# Two Helices on a Globin: What a Small Binder Was Asked to Do

The target was a globin from Euthyneura, a member of the family best known for holding heme and carrying oxygen. The binder was a minibinder of 67 residues: a loop, a first helix, a second loop and a second helix. Both sequences come first, so that every position can be located.

Target: MGCNSSTNSTKKVVSTEIDYFLTVNERRIVRESWAVIALDLPATGLHIFTRLFEMEKDLKKLFRRLMSQTESGDFIFDSVRLERHATLVMKNLGQAVEHLDDSTYFSEMLVLLGEKHSAYEVKPDMLPFLWPAIRDGLKMRLGEKFGVDSELAWKHLYDYIVCKLSEGMEIGRAKNKKLHRF

Starting design: RIFASRGGKLTPAQRKAALAMLKKLTDKKEAEYKKEIAEDPDFDGKPDLGLYLSYQFEAYEELAKLL

Computed backbone of the complex, before any changes:
Amino acid sequence: MGCNSSTNSTKKVVSTEIDYFLTVNERRIVRESWAVIALDLPATGLHIFTRLFEMEKDLKKLFRRLMSQTESGDFIFDSVRLERHATLVMKNLGQAVEHLDDSTYFSEMLVLLGEKHSAYEVKPDMLPFLWPAIRDGLKMRLGEKFGVDSELAWKHLYDYIVCKLSEGMEIGRAKNKKLHRF
Amino acid sequence: RIFASRGGKLTPAQRKAALAMLKKLTDKKEAEYKKEIAEDPDFDGKPDLGLYLSYQFEAYEELAKLL
Repeated sequence: MGCNSSTNSTKKVVSTEIDYFLTVNERRIVRESWAVIALDLPATGLHIFTRLFEMEKDLKKLFRRLMSQTESGDFIFDSVRLERHATLVMKNLGQAVEHLDDSTYFSEMLVLLGEKHSAYEVKPDMLPFLWPAIRDGLKMRLGEKFGVDSELAWKHLYDYIVCKLSEGMEIGRAKNKKLHRF
Repeated sequence: RIFASRGGKLTPAQRKAALAMLKKLTDKKEAEYKKEIAEDPDFDGKPDLGLYLSYQFEAYEELAKLL
């Protein structure tokens, strides 16, 4: 009890980098809309990935283990595997939403994730092109609740995620270059 | 989890411990990914981002349950 003298509030709180991307009101919008999105994560995630592969067909080659081979030898997405993967992605997005006010922790998680991606064929400049698929899935799930303010709030959150993932990818790429793996 | 979902922030010590655990979990999942790829008779020598991310996201889910 007592350590709360009025001076507790005078200690400098380190401004989080996320404040440059999302306002407090935009965080509220994301959390409120997430409550609706979370009612059916598999459907939303599946819609996002379906739109992604329609818009960026070349990305399918990065997801071959989510496919199965038909009798004719063609590859099509296995609906069970794709839904499972998409659900995992959405659950991780939900963790990000839970940590919007602890962006130091959130950013460290994202940087590590980006670092782990450095050896794969995903480059930072590819990430902004994924937004239209994400937007379409959010629109599908939220309908009329996905207005201009909601779209902007989610775009700003996505931009922050891209920023931190890209930071991690550059760290990992620099380590791989020192090891001459490129 | 309860503290994080109530808007609470992790302390510096908690963040350090969580990040260390995350690195351990993600390294474990990367090894599982590499084993699955090595055992795949149809392996074409190219990484599979989708499978890798599935394993990585499982590590993040596992950490979330611990917090």

No bench work stands behind any of this: the structures and the binding outcomes were all computed, none measured.

In the starting model, the binder laid both of its helices against the target. From the first helix, L22 sat against the target's M109 and L112, while D27 and E30 formed salt bridges with the target's K116. The loop between the helices brought acids to a basic patch, with D40 and D48 paired to R65 and D44 to R64. The second helix ran through the middle of the contact. There L49 and G50 met L62 backbone to backbone, F57 nestled among V89, N92 and L113, and Y60 reached M109 and L113. At the edge, the binder's K9 and L10 lay near the target's D102 and Y105.

Each mutant below was compared with the parent, meaning the best design so far. A mutant replaced the parent only if it ranked better.

## Where the helices meet M109, L112 and K116

The first mutant carried two changes, L to F at position 22 and Y to M at position 52. It was predicted to impair binding, and the starting design stayed the parent. On the first helix, F22 still touched the target's M109 and L112, just as leucine had. On the second helix, Y52 had used its side chain to hydrogen-bond the backbone of K116. M52 could not, though it stayed against K116 and Y120 and added H117. The larger ring at 22 may have fitted less well, but the pair was never separated, so neither change can be blamed alone.

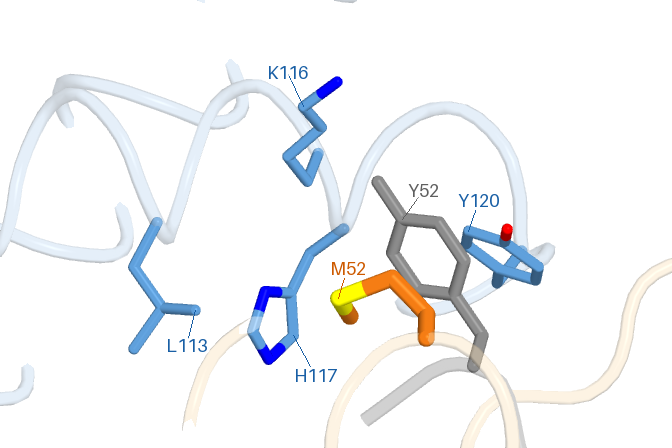
Close-up of Y to M at position 52, with the old side chain in gray, the new one in orange and the target's L113, K116, H117 and Y120 in blue. The close-ups each come from a single predicted structure, whose polar contacts are dashed; only those that persist from model to model count as bonds in the text.

The next mutant made four changes: L to W at position 10, K to F at 23, E to S at 58 and L to I at 63. This set was disfavored by the calculation, and the parent was kept. In the first loop, L10 had given a backbone hydrogen bond to the target's D102 and rested on Y105; W10 kept only Y105. F23 gained a contact with L112, S58 lost the one E58 had made with L88, and position 63 stayed marginal. Elsewhere, Y52 and Y60 lost hydrogen bonds to the target's backbone. Lost polar contacts may have outweighed the added ring contact, but four changes at once leave the cause open.

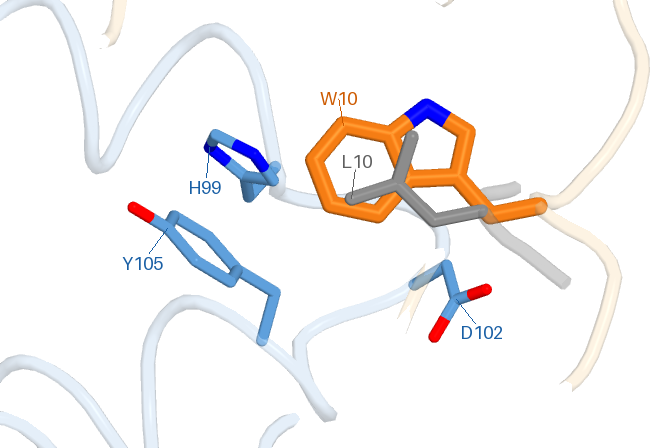
Close-up of L to W at position 10, near the target's H99, D102 and Y105.

## The second helix beside H85, V89 and N92

Two neighbors in space changed next, S to A at position 54 and F to Y at position 57. Expected affinity was essentially unchanged, and the parent stayed in place. S54 had hydrogen-bonded the target's H85, and A54 gave that up. Y57 kept everything F57 had held, including its backbone hydrogen bond to N92, and added L88. Tyrosine keeps the aromatic ring, which probably explains why this pocket accepted it. The lost hydrogen bond at 54 carried no visible net cost.

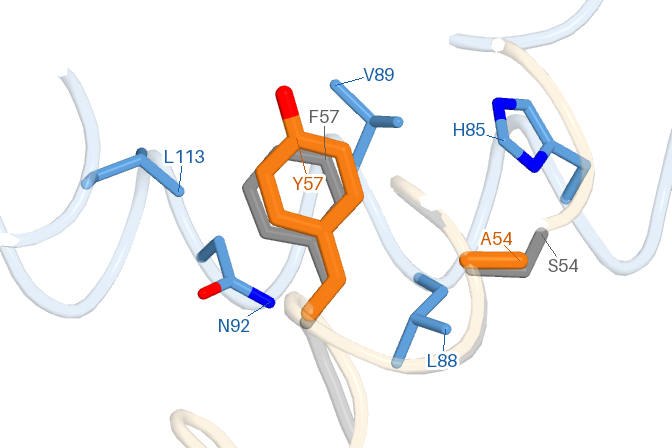
Close-up of F to Y at position 57 and S to A at position 54, with the target's H85, L88, V89, N92 and L113.

Position 54 came up again with K to A at position 23 and S to D at 54. The calculation put this mutant level with the parent, which was not replaced. A23 grazed L112 about as lightly as the lysine had. D54 kept the hydrogen bond to H85 and also lay against H85 and L88. Aspartate is polar, like serine, so holding on to the histidine is no surprise. Away from the changes, L22 lost its contact with M109 and D44 its salt bridge with R64, while F43 moved onto R65.

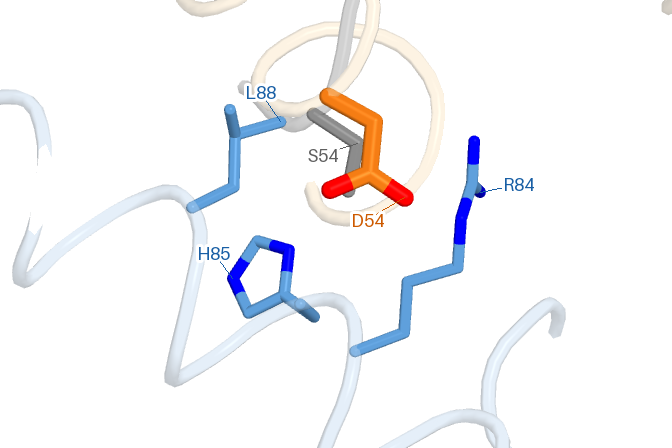
Close-up of S to D at position 54, with the target's R84, H85 and L88.

A broader mutant combined T to L at position 26, S to F at 54, Q to M at 56 and Y to F at 60. It was predicted to bind about as well as the parent, so nothing was carried forward. L26 now lay against the target's L112 and K116, and M56 against L113 and K116, where the original residues had made only slight contact. F54 exchanged the hydrogen bond to H85 for a contact with L88. F60 lost the tyrosine's hydrogen bonds to the backbone of M109 and L113 but stayed against both residues. The new nonpolar contacts may simply have balanced the lost polar ones.

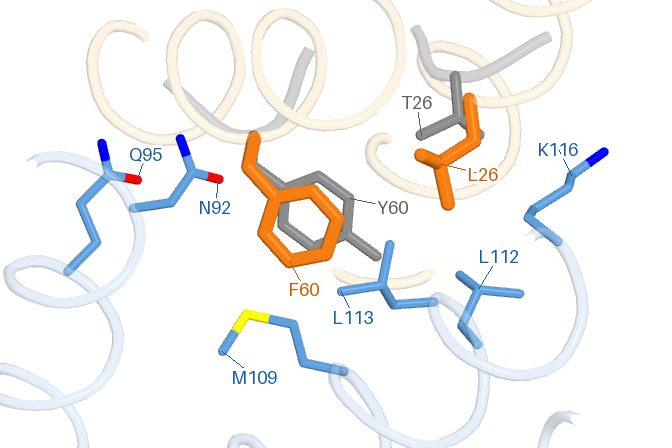
Close-up of Y to F at position 60 and T to L at position 26, with the target's N92, Q95, M109, L112, L113 and K116.

## Buried and charged points across the interface

The following mutant changed S to K at position 5 and L to K at position 22. It was strongly disfavored by the calculation, and the parent remained. S5 had made no steady contact with the target, whereas L22 had sat on M109 and L112. The model no longer placed the mutant reliably, so its new contacts cannot be read. A charged lysine facing two nonpolar residues is a likely reason, although the change at position 5 was never tested by itself.

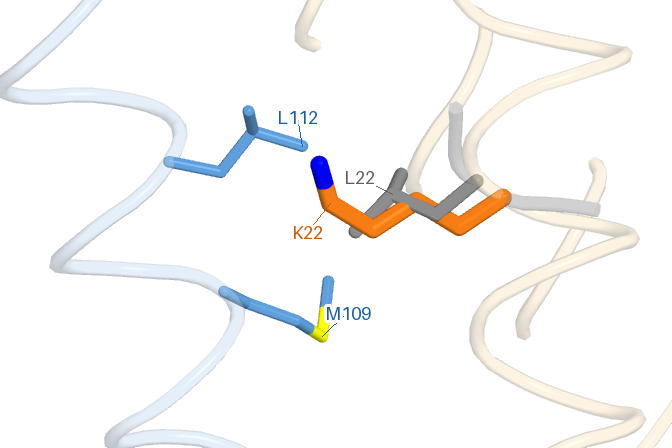
Close-up of L to K at position 22, with the target's M109 and L112.

Four changes came together next: I to F at position 37, D to L at 48, Q to M at 56 and Y to S at 60. Affinity was expected to be greatly reduced, and the parent was retained. In the parent, D48 formed a salt bridge with the target's R65 and hydrogen-bonded its backbone, while Y60 filled space beside M109 and L113. I37 and Q56 contributed little. Again the mutant had no dependable placement. Leucine cannot pair with an arginine, and serine is much smaller than tyrosine, so either change could have hurt; the calculation did not separate them.

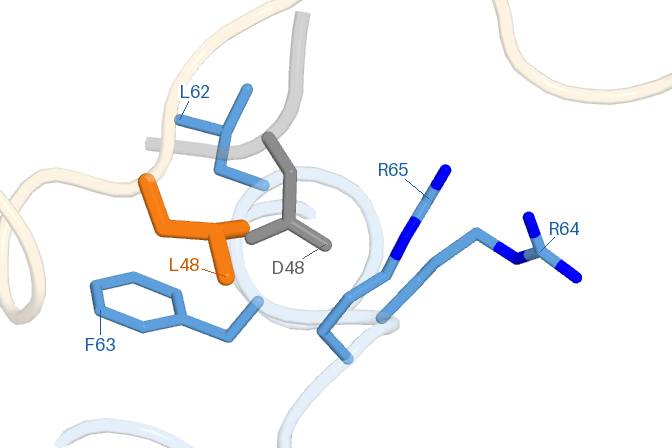
Close-up of D to L at position 48, laid onto the earlier design's pose, with the target's L62, F63, R64 and R65.

Another set of four followed, with I to H at position 37, F to W at 43, L to Q at 53 and E to L at 61. Binding was predicted to be badly impaired, and the parent stood. Before the changes, L53 rested on the target's H117 and E61 on K91, I37 only skimmed R65, and F43 had no lasting contact. The mutant's position on the target could not be trusted, so its contacts offer no explanation. Polar glutamine in place of leucine at 53 is one suspect among four.

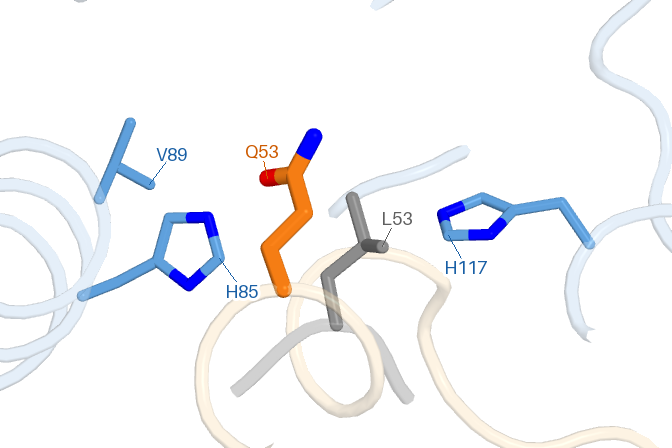
Close-up of L to Q at position 53, laid onto the earlier design's pose, with the target's H85, V89 and H117.

The next mutant paired Y to F at position 60 with A to K at position 64. The calculation saw no real difference from the parent, which stayed. F60 again gave up the side-chain hydrogen bonds to the backbone of M109 and L113 while still touching both, and its own backbone now bonded Q95. K64 kept A64's contact with Q95 and formed a salt bridge with the target's E98, as opposite charges can. That extra pairing brought no predicted net gain, perhaps because exposed salt bridges often add little.

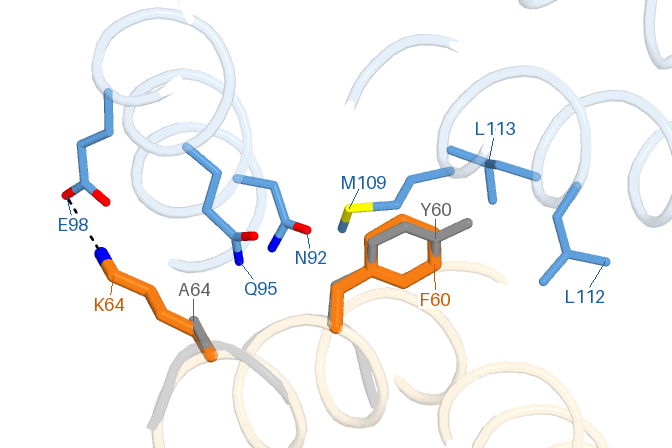
Close-up of Y to F at position 60 and A to K at position 64, with the target's N92, Q95, E98, M109, L112 and L113.

## The start of the second helix, by L62 and Y120

Attention then moved to L to F at position 49, made together with E to L at position 61. This mutant was predicted to improve binding and became the new parent, carrying F49 and L61 forward. L49 had touched the target's L62, Y120 and V122. F49 kept those contacts and the backbone pairing with L62, and added F63 and H117. L61 held K91 and gained N92. The larger nonpolar surface at 49 may have helped, but L61 arrived in the same step and shares any credit.

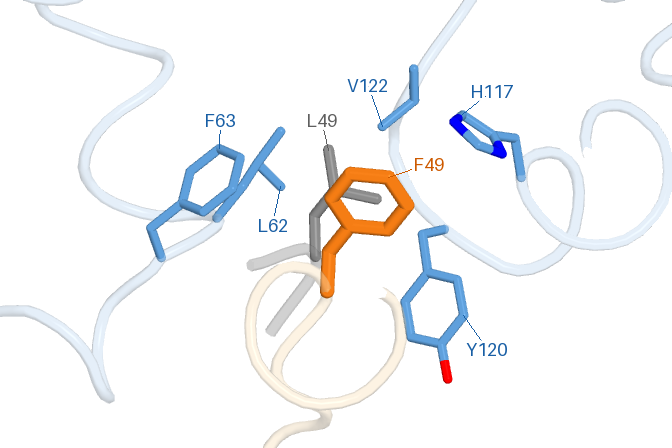
Close-up of L to F at position 49, with the target's L62, F63, H117, Y120 and V122.

Against this parent came D to N at position 44 and F to W at position 49. Predicted binding held steady, and F49 was kept. Position 44 had no lasting contact in the parent and had none afterward. W49 preserved the backbone pairing with L62 and stayed against L62, H117 and V122, but it left F63 and Y120. Both residues are large and aromatic, which may be why the exchange was tolerated.

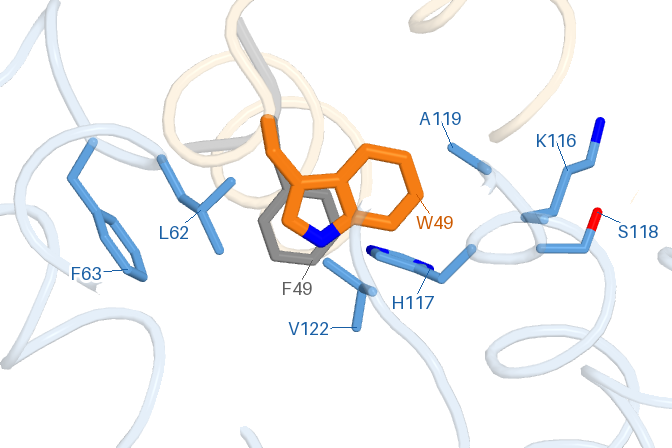
Close-up of F to W at position 49, with the target's L62, F63, K116, H117, S118, A119 and V122.

Next were E to I at position 36, near the end of the first helix, and L to M at position 53. The calculation rated the mutant on a par with the parent, and neither change was adopted. E36 had formed a salt bridge with the target's R65, which I36 could not do. L53 had leaned on H85, and M53 turned to L113 and H117 instead. The new methionine contacts may have made up for the missing charge pair, though the two effects were not tested apart.

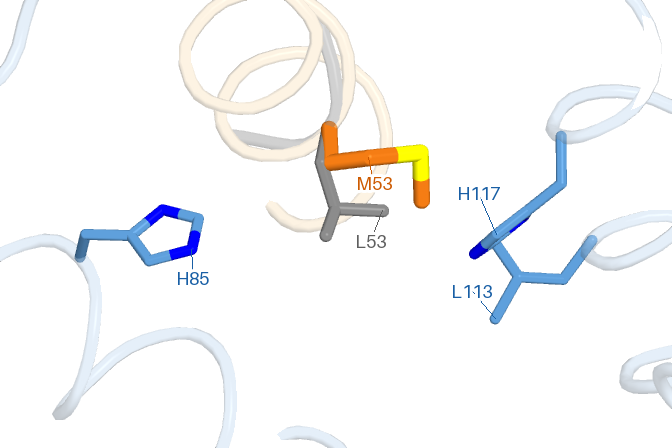
Close-up of L to M at position 53, with the target's H85, L113 and H117.

The tyrosine at 57 returned, this time beside F to L at position 43: the mutant carried F to L at 43 and F to Y at 57. It was expected to leave affinity about where it was, and the parent did not change. L43 stayed on R65 as F43 had. Y57 kept V89, N92 and L113, along with the backbone hydrogen bond to N92, and added H85. As before, keeping the ring probably kept the fit.

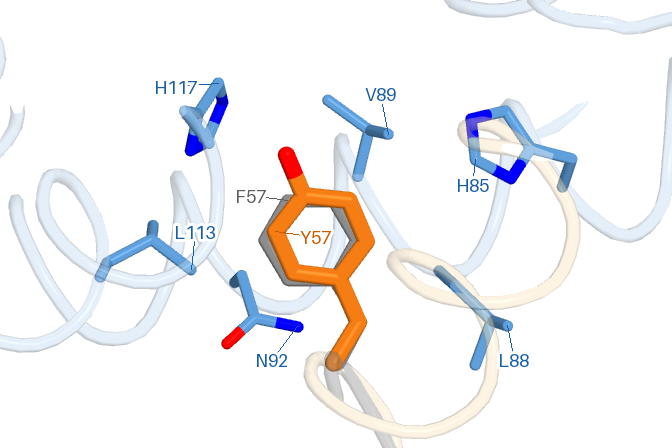
Close-up of F to Y at position 57, with the target's H85, L88, V89, N92, L113 and H117.

One mutant put the original leucine back, with F to L at position 49 and Y to F at position 52. It was predicted to be neither better nor worse by any clear margin, so F49 and Y52 remained. L49 lost H117 but kept L62, F63, Y120 and V122, and F52 held K116 and Y120 just as Y52 had. The nonpolar character shared by leucine and phenylalanine may be what matters most at 49. This result also warns against giving F49 full credit for the earlier gain.

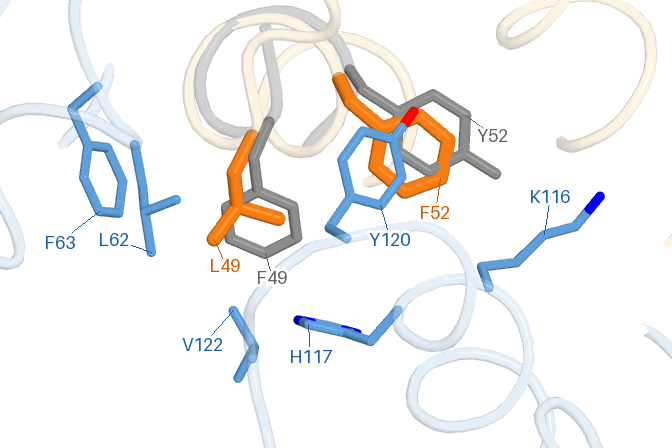
Close-up of F to L at position 49 and Y to F at position 52, with the target's L62, F63, K116, H117, Y120 and V122.

## The first helix and the loop leading into it

On the first helix, L to I at position 19 was combined with Y to M at position 52. The pair was favored by the calculation, and both changes passed into the new parent. I19 kept L19's contacts with the target's Y105 and E108 and added L112. M52 stayed on K116 and Y120. Nearby, L22 regained M109 and K23 reached L112. Closer nonpolar contact around L112 is a plausible reason. Y to M at 52 had also been part of the mutant that fared worse alongside F22, so its effect seems to depend on its partners or its setting.

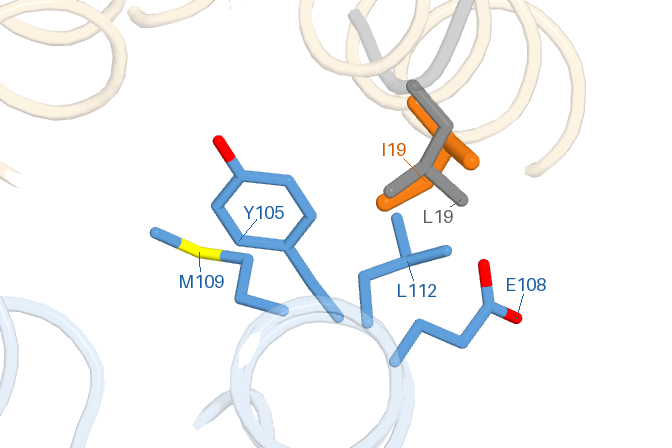
Close-up of L to I at position 19, with the target's Y105, E108, M109 and L112.

Four changes then met in one mutant: R to K at position 6, L to F at 10, E to D at 30 and Y to I at 60. It was expected to enhance affinity, and it took over as the parent with all four on board. K6, like R6, made no steady contact. F10 lost the backbone hydrogen bond to D102 but stayed on Y105. D30, one carbon shorter than glutamate, no longer held its salt bridge with K116. I60 kept M109 but lost L113 and the tyrosine's hydrogen bonds. On paper this is mostly loss, so the contacts do not explain the predicted gain.

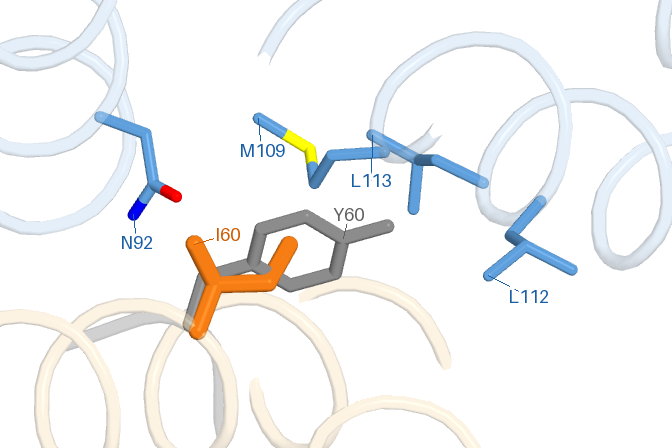
Close-up of Y to I at position 60, with the target's N92, M109, L112 and L113.

That mutant was the best design of the run, and it ranked far better than the starting design by the same calculation. It differed from the start at eight positions: 6, 10, 19, 30, 49, 52, 60 and 61.

Final design: RIFASKGGKFTPAQRKAAIAMLKKLTDKKDAEYKKEIAEDPDFDGKPDFGLMLSYQFEAILELAKLL

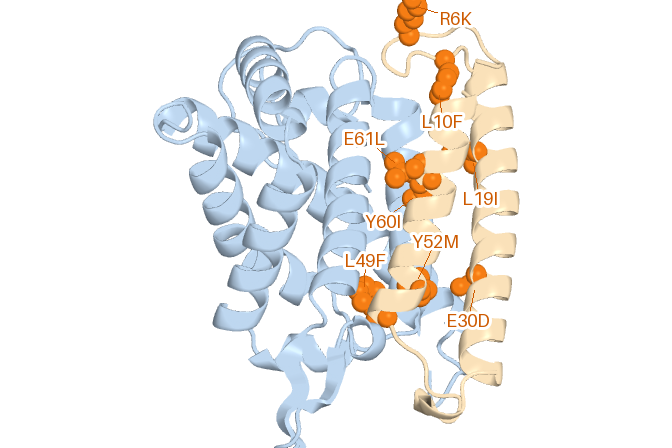
The whole final complex, with the target in pale blue, the binder in pale orange and the side chains that differ from the start shown as orange spheres.

## What this target wants from a binder

The predictions favor a nonpolar core spread over both helices. On the first, position 22 faces M109 and L112, and leucine was the best residue tried there: phenylalanine appeared in a mutant that ranked worse and lysine in one that ranked far worse, each with a companion change. Isoleucine at 19 belonged to a favored pair.

On the second helix, position 49 wants a sizable nonpolar side chain against L62 and V122. Phenylalanine came in with a gain, yet tryptophan and leucine later scored about level with it. Position 57 suits an aromatic ring beside V89 and N92, with phenylalanine and tyrosine equally acceptable. Position 60 tolerated phenylalanine and did well with isoleucine in a favored set, while serine there belonged to a set that failed badly. Position 52 has more latitude, since tyrosine, phenylalanine and methionine could all serve near K116 and Y120.

Around this core, acids suit the basic residues: D27 by K116, and D40 and D48 by R65. Not every polar contact proved essential in the calculation, as the loss of the hydrogen bond from position 54 to H85 showed. At position 10, phenylalanine came with a gain and tryptophan with a loss, so an aromatic ring near Y105 is not enough by itself.

What the predictions advise against is a charge facing M109 and L112. They also urge caution over removing the acid at 48, shrinking position 60 or placing a polar residue at 53, although each of those was seen only among several changes.